Student: We have a nanobody and its target, an XRE family transcriptional regulator from Pseudomonadota.

The target sequence is MGEAMSDGKMVPPPEQVKATREAIQIVLGLKITAAQDWCAAALHTSRRSFQQWETGDRSMHPAFFELLKIKVALIEHT

The starting nanobody is DVQLVESGGGLVQPGGSLRLSCAASESSFSSYIWAWYRQGPGEQRELVAVIFASGRTNYADSVKGRFTISRDNAKNMVYLLMSNLRPEDTAVYYCNRLLGNPWGQGTQVTVSS

This is the structural model for those sequences.
Amino acid sequence: MGEAMSDGKMVPPPEQVKATREAIQIVLGLKITAAQDWCAAALHTSRRSFQQWETGDRSMHPAFFELLKIKVALIEHT
Amino acid sequence: DVQLVESGGGLVQPGGSLRLSCAASESSFSSYIWAWYRQGPGEQRELVAVIFASGRTNYADSVKGRFTISRDNAKNMVYLLMSNLRPEDTAVYYCNRLLGNPWGQGTQVTVSS
């Protein structure tokens, strides 16, 4: 696993952002929009911003993607 | 380093069953969410099933009711029991932690009519 550092950190490709949201749908049993809301809330951002990162209309800062991965890793319990 | 060895794939007729196994060399195996993914020809890898440390499971809609994920924490093993297989289940199947790297070689499942 590479470390994200400063402005030169790797920007996640839109397809990787989308795949992560799809995994959250399955893990939490959510539909698309609810999973996007979950991701946006986890990152203290809006659903629209998260959707734009999924489509590639805007680049997702690597720090947000690292935080998302941490939040997903913390999902536990029955 | 995590090493993942998938096995149990093969050629099966529609409606058939297969049981996939995954041997994981992971020191904290019991604390992770484990998952099965699959990748069909020319497709992106997709998550199909997860199993939590608690034993709770969830599935992609396309496999729900037909696939069963299980784990054996004592043996560091993850399993996928696939029943009522369909041609669209044809793929290379991979196990991993929920957001893990690296990937194993996978095991090919082919469902042909």

How does it sit?

Tutor: All structures and binding changes here are computed predictions, not measurements. Numbering is sequential along each chain, with no antibody scheme. The binder's framework residues Leu47 and Ala60, with CDR2's Val50, cover the target's helical patch of Ala23, Ile26 and Val27. Binder Phe52 rests on target Val27, Ile75 and Glu76, while Asn58 hydrogen-bonds to the backbone of Ile26 and Val27. In CDR3, Leu98 meets target Val27 and Val72, and Leu99 meets Lys69 and Val72.

Student: Is the Tyr59Met variant a stronger or weaker binder than this baseline?

Tutor: Neither; it is predicted to be about on par. Tyrosine and methionine at this CDR2 position both just graze target Ile26, so the ring seems to contribute little. The baseline stays.

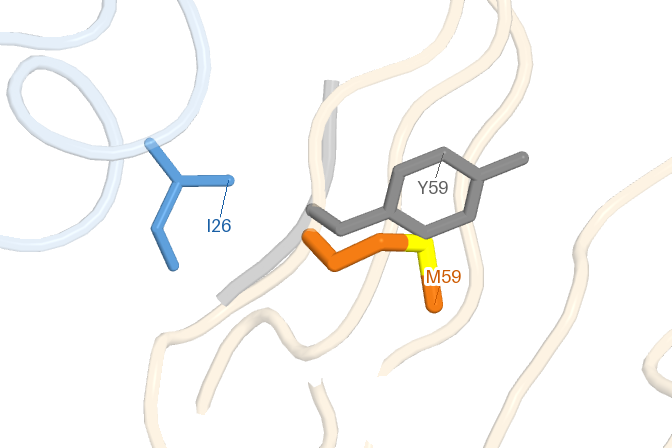
Tyr59Met beside target Ile26, with the old side chain gray, the new one orange and the target's residues blue. These views use one predicted model apiece and draw its polar contacts as dashes; the discussion ignores those that don't recur across predictions.

Student: Does Asn58Tyr improve or worsen binding?

Tutor: It worsens predicted binding and is dropped. The variant has no reliable pose to inspect, but a bulky ring probably cannot reproduce the short amide's hydrogen bonds to the backbone of target Ile26 and Val27.

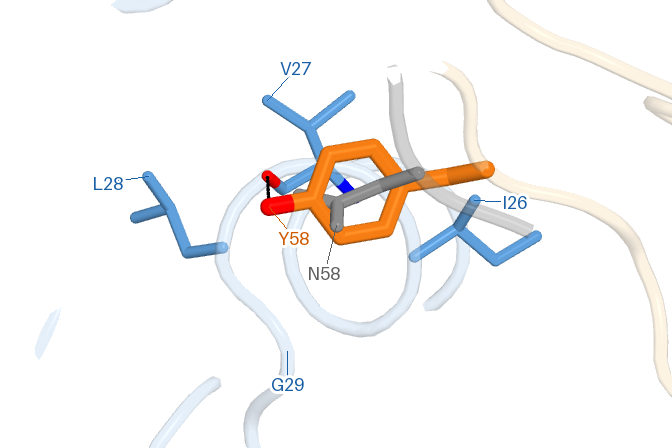
Asn58Tyr with target Ile26, Val27, Leu28 and Gly29.

Student: Does Tyr59Val make the binder less effective?

Tutor: No, it is modelled as about equally effective. Valine also only brushes target Ile26, which suggests that side-chain size matters little here. Tyr59 remains.

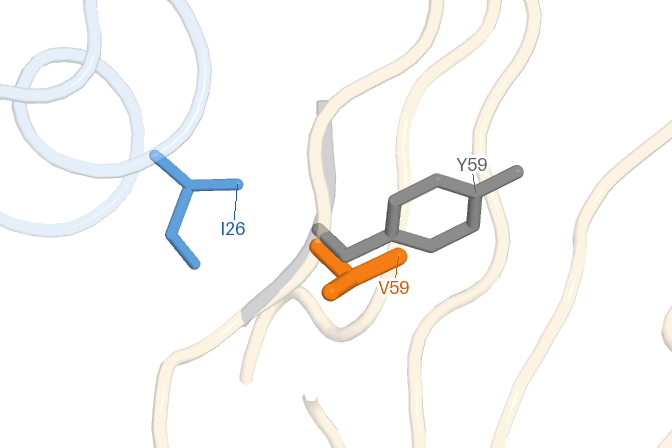
Tyr59Val beside target Ile26.

Student: Would one expect Asn58Lys with Leu98Tyr to bind less well than the baseline?

Tutor: Yes, far weaker binding is expected, so neither is kept. The pair replaces both the amide that bonds to the target backbone and the leucine against target Val27 and Val72. No convincing pose emerges, and the blame cannot be divided between the changes.

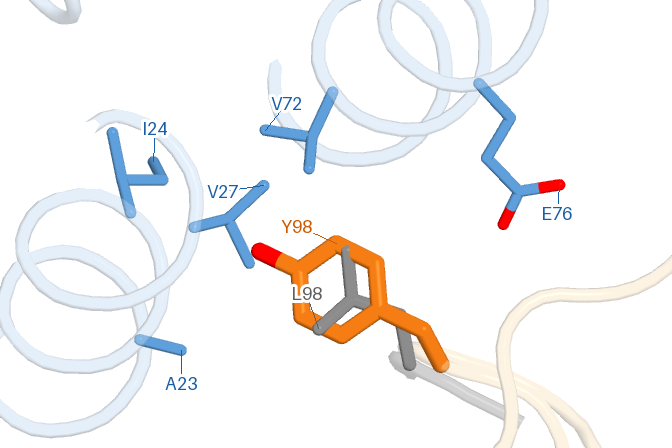
Leu98Tyr with target Ala23, Ile24, Val27, Val72 and Glu76.

Student: With Phe52Lys, does the binder become less sticky?

Tutor: No, it is predicted to be about as sticky. Lysine keeps the contact with target Val27 and hydrogen-bonds to its backbone, but gives up Ile75 and Glu76. Binder Asn58 also loses its own bond to Val27. The gains and losses may cancel, and Phe52 stays.

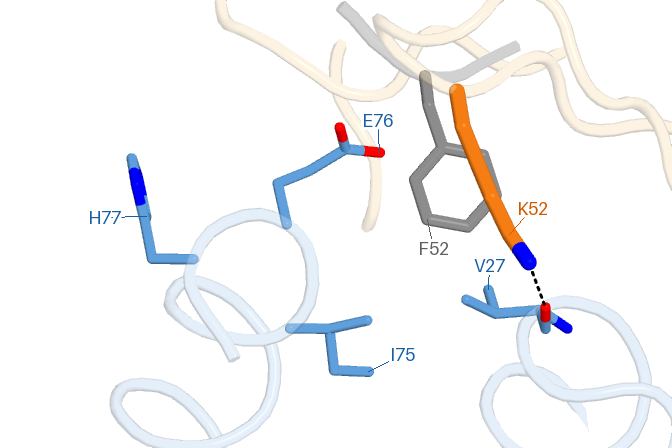
Phe52Lys with target Val27, Ile75, Glu76 and His77.

Student: Is Ile33Met stronger or weaker than the baseline?

Tutor: Stronger, by prediction, and it becomes the baseline. Isoleucine at this CDR1 position has no lasting target contact, whereas methionine lies against target Val27 and Glu76. Its longer, flexible chain probably spans a gap that the branched isoleucine cannot.

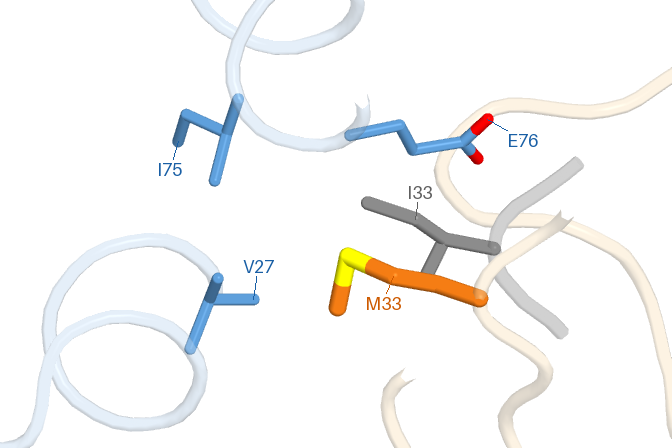
Ile33Met with target Val27, Ile75 and Glu76.

Student: What does Leu98Gly do to binding?

Tutor: It greatly worsens computed binding and is discarded. The pose is too uncertain to read. Glycine removes the side chain that meets target Val27 and Val72, and it may also leave CDR3 too flexible.

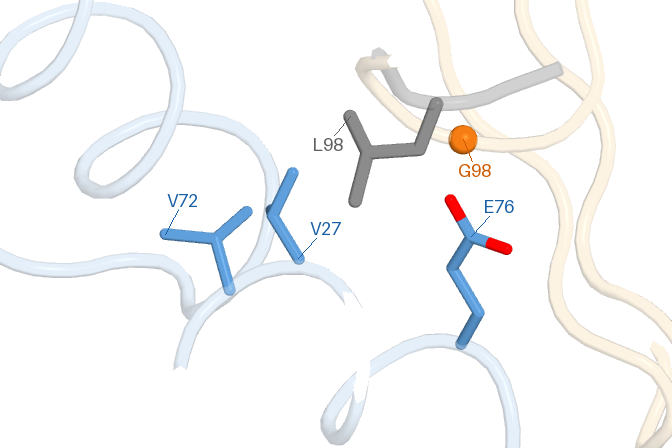
Leu98Gly with target Val27, Val72 and Glu76.

Student: Does Phe52Arg make the binder less effective?

Tutor: No, the prediction is about equal, so the baseline stands. Arginine trades the ring's packing on target Val27 for a hydrogen bond to its backbone. Binder Asn58 switches from bonding to Val27 to simply touching it, and Ala60 leaves target Ile26. As with lysine, one backbone bond seems merely to replace another.

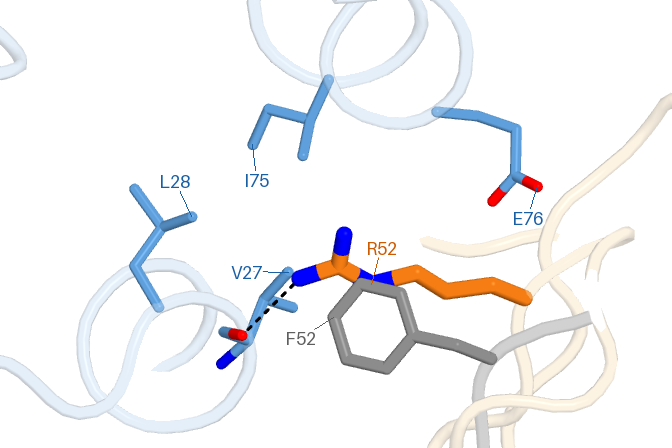
Phe52Arg with target Val27, Leu28, Ile75 and Glu76.

Student: Should we expect Leu98Pro to bind less well?

Tutor: No, better binding is expected, and this is the new baseline. Proline keeps the contact with target Val27 but loses Val72. Meanwhile, binder Met33 gains target Ile75, and Leu99 gains Thr20. A compact, nonpolar ring that restrains the backbone may position its neighbours better, which glycine would not do.

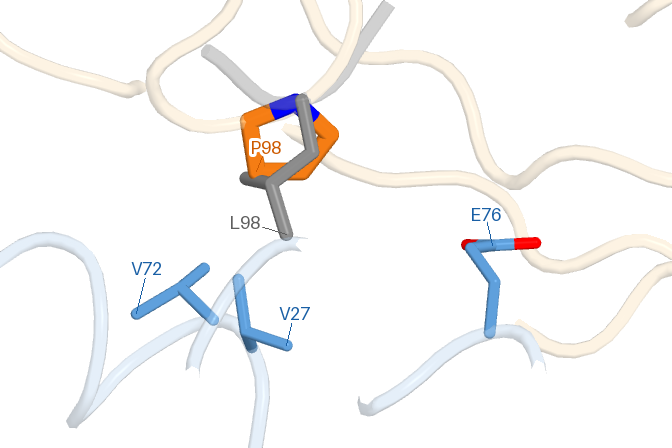
Leu98Pro with target Val27, Val72 and Glu76.

Student: Does Ser54Lys make it less sticky?

Tutor: No, predicted stickiness is about the same. Neither residue at this CDR2 position holds a steady contact with the target, so the added charge appears to have no partner. Ser54 stays.

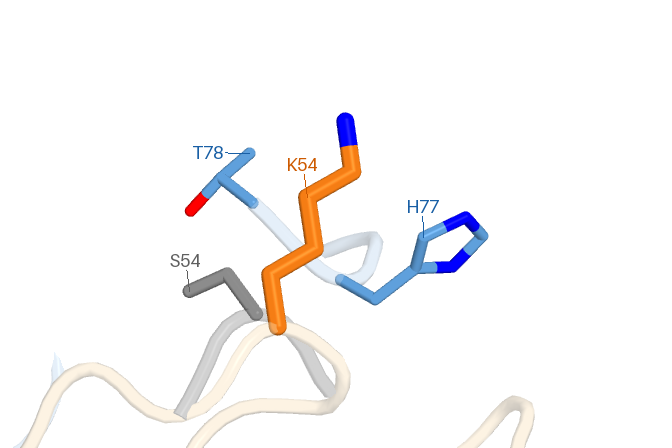
Ser54Lys with target His77 and Thr78.

Student: On this baseline, is Phe52Arg stronger or weaker?

Tutor: Stronger in the prediction, and it is carried forward. Arginine still lies against target Val27 and also hydrogen-bonds to Thr78, the last residue in the chain. The binder shifts, so framework Tyr37 touches target Ala19 and bonds to its backbone, while the backbone of Arg45 bonds to target Lys18. Binder Gln44 leaves target Glu15, Pro98 leaves Val27, and Asn58 loses its bond to Ile26. The same change was neutral with Leu98, so its benefit appears to depend on Pro98.

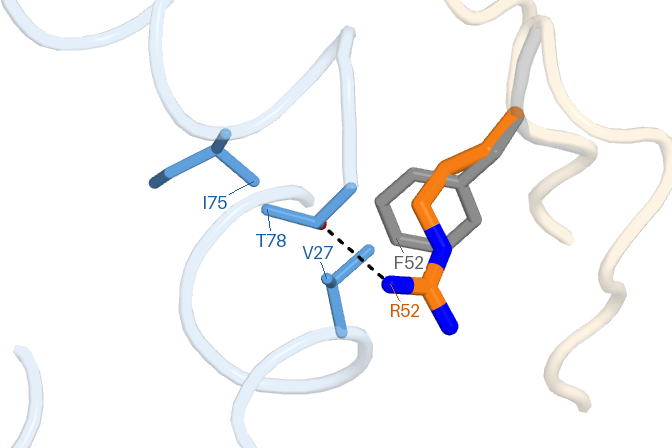
Phe52Arg with target Val27, Ile75 and Thr78, the old binder laid onto the new pose.

Student: Does Ser54Lys together with Gly100His improve or worsen binding?

Tutor: The pair improves predicted binding, and both join the baseline. In the shifted pose, Ser54 bonds to the backbone of target Thr78; lysine instead rests on His77. In CDR3, His100 keeps glycine's backbone bond to target Gln16. The backbone of binder Ser31 gains a bond to His77, and Leu99 reaches target Pro12. Neither change can take the credit, since Ser54Lys was tried alone only in the earlier pose.

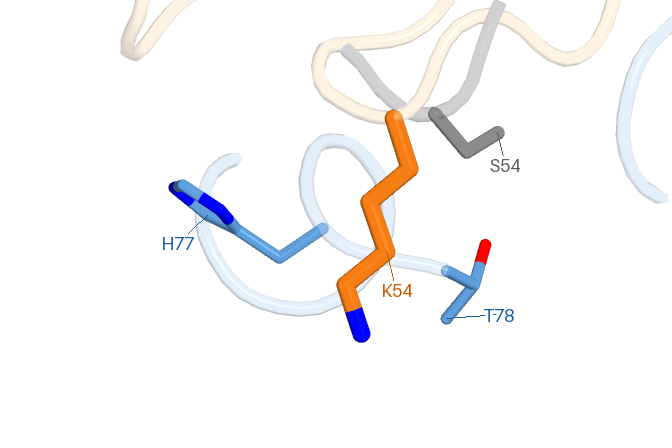
Ser54Lys with target His77 and Thr78.

Student: Does going back with Pro98Leu make the binder less effective?

Tutor: Yes, far less effective as modelled, so proline stays. In this baseline it sits against target Thr20 and Val72. Leucine takes Val27 and Val72, and the binder moves. Old contacts return, Leu47 with target Ala23 and Val50 with Val27, and Arg52 bonds to the Val27 backbone. But CDR1 suffers: Ser31 loses target His77, Tyr32 loses Glu76, and Met33 loses Ala23. Proline seems to support the newer pose.

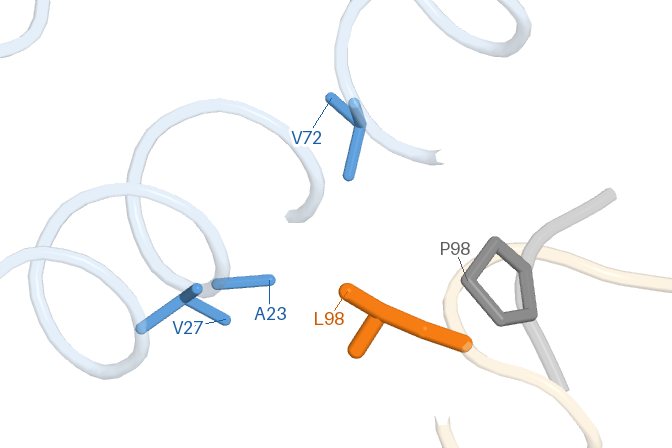
Pro98Leu with target Ala23, Val27 and Val72, the old binder laid onto the new pose.

Student: Would one expect Arg52Lys to bind less well?

Tutor: Yes, much weaker binding is expected, and arginine stays. Lysine bonds to the backbone of target Val27 and lets go of Thr78. The pose shifts, bringing binder Gln44 back to target Glu15 and Leu47 back to Ala23, while Ser31 loses its bond to His77 and Tyr37 its bond to Ala19. Positive charge alone is apparently not enough; arginine's reach and broad hydrogen-bonding tip probably matter.

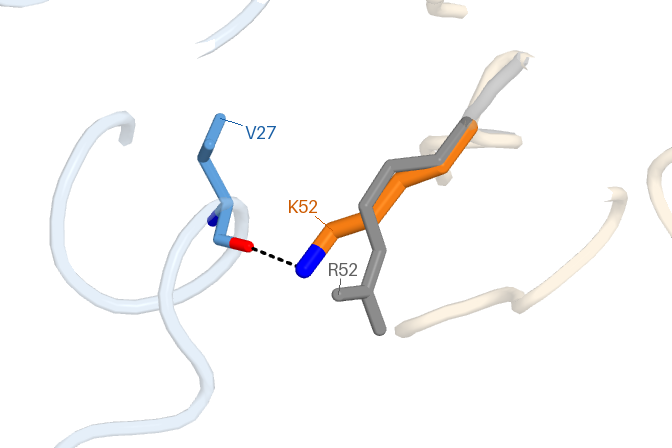
Arg52Lys beside target Val27, the old binder laid onto the new pose.

Student: With Arg97Ser, is the binder less sticky?

Tutor: Yes, it is predicted to be less sticky, and the change is dropped. This CDR3 arginine only skims target Gln16, and serine only skims Glu76, so direct contacts explain little. Elsewhere, binder Val50, Arg52 and Leu99 gain contacts, but Tyr32 loses target Glu76, and Met33 loses Ala23 and Ile75. Arg97 may help arrange the loops.

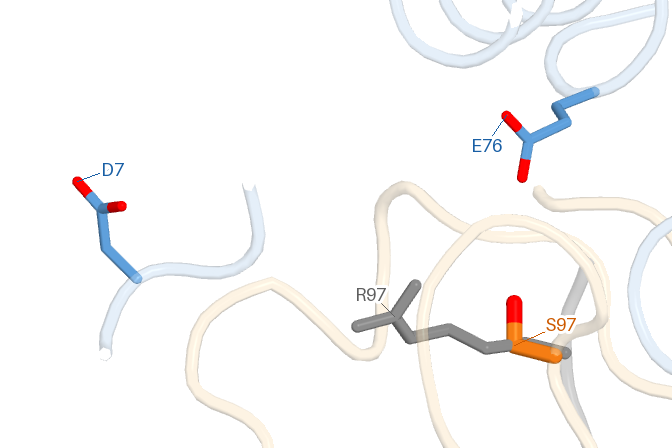
Arg97Ser with target Asp7 and Glu76.

Student: Is Asn96Thr stronger or weaker than the baseline?

Tutor: Weaker, the prediction says, so Asn96 remains. At the base of CDR3, asparagine lightly touches target Gln16, while threonine makes no lasting contact. Binder Arg97 gains a salt bridge to target Glu76, and Leu99 gains Val72. However, Pro98 slides from target Thr20 to Ala23, which Met33 and Val50 both lose. The new salt bridge apparently does not make up for the rearranged packing.

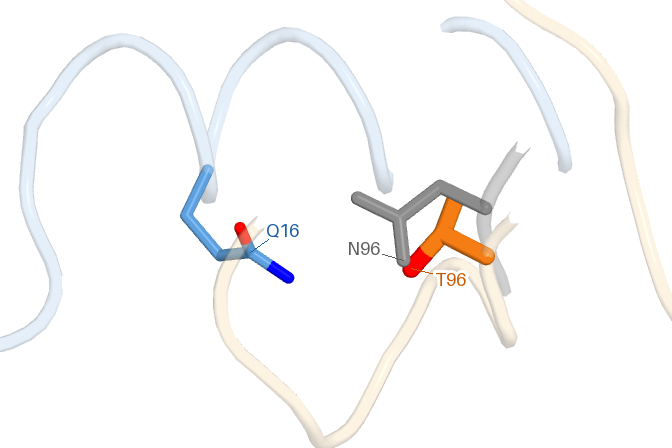
Asn96Thr beside target Gln16.

Student: Does restoring the ring with Arg52Phe improve or worsen binding?

Tutor: It worsens computed binding and is not kept. Phenylalanine touches target Val27 but cannot supply the hydrogen bond to Thr78. The binder shifts much as it does with lysine, with Ser31 losing target His77 and Tyr37 losing Ala19. That supports the idea that arginine anchors this pose.

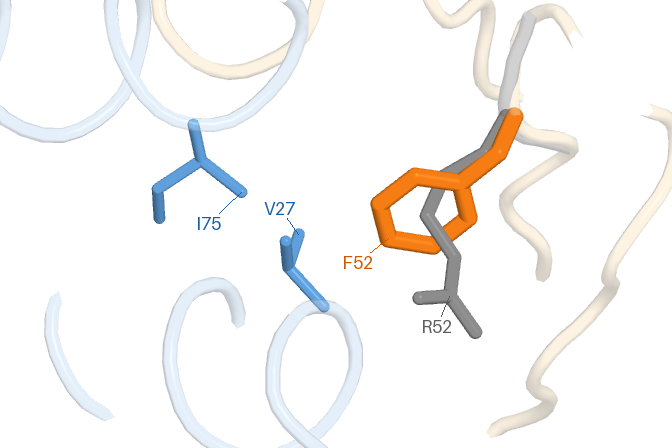
Arg52Phe with target Val27 and Ile75, the old binder laid onto the new pose.

Student: Does Val50Met make the binder less effective?

Tutor: Yes, it is predicted to be far less effective, so valine stays. Val50 fits against target Ala23 and Ile26. Methionine yields no trustworthy pose, perhaps because a longer chain crowds that close fit.

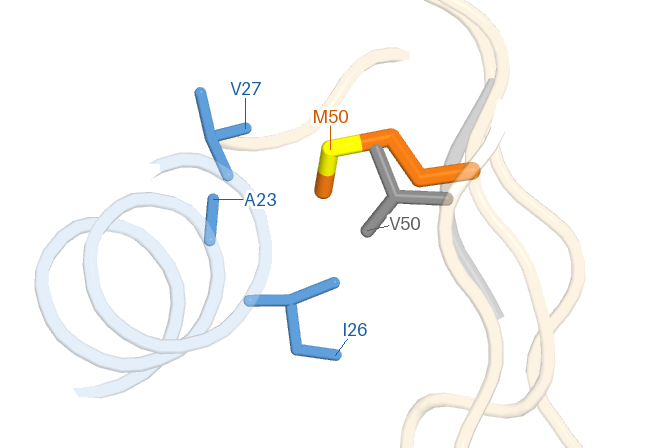
Val50Met with target Ala23, Ile26 and Val27.

Student: Which design is best overall?

Tutor: The one carrying Ile33Met, Phe52Arg, Ser54Lys, Leu98Pro and Gly100His. It is predicted to bind far better than the start, with a confidently modelled interface.

Its sequence is DVQLVESGGGLVQPGGSLRLSCAASESSFSSYMWAWYRQGPGEQRELVAVIRAKGRTNYADSVKGRFTISRDNAKNMVYLLMSNLRPEDTAVYYCNRPLHNPWGQGTQVTVSS

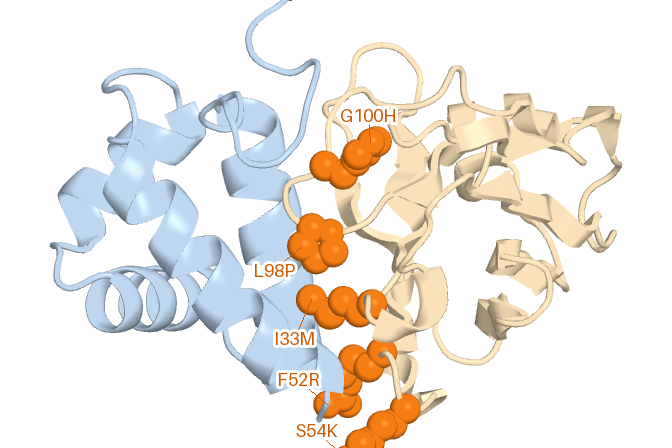
The whole final complex, with the target pale blue, the binder pale orange and the side chains that differ from the start as orange spheres.

Student: So what does this target want from a binder?

Tutor: The predictions favor well-fitted nonpolar side chains on its helices, with hydrogen bonds around them. At the centre, they favor a compact Val50 on target Ala23 and Ile26, a long, flexible Met33 on Ala23, Ile75 and Glu76, and a rigid Pro98 on Thr20 and Val72. Beside it, binder Leu99 nestles among target Pro12, Thr20, Phe65, Leu68 and Lys69.

At the end of the target chain, they favor Arg52 bonding to Thr78, provided Pro98 is present. Binder Ser31, Ala53 and Arg56 add hydrogen bonds there. On the other side, framework Tyr37, Arg45 and Trp103 hold target Glu15, Lys18 and Ala19, with a salt bridge from Arg45 to Glu15, though these binder positions were never varied. Lys54 and His100 are favored as a pair.

The predictions argue against methionine at binder position 50, tyrosine at 58, glycine or leucine at 98 and, in the final pose, lysine or phenylalanine at 52. They also favor keeping Asn96 and Arg97, although both hardly touch the target. Position 59 looks tolerant, at least in the starting pose.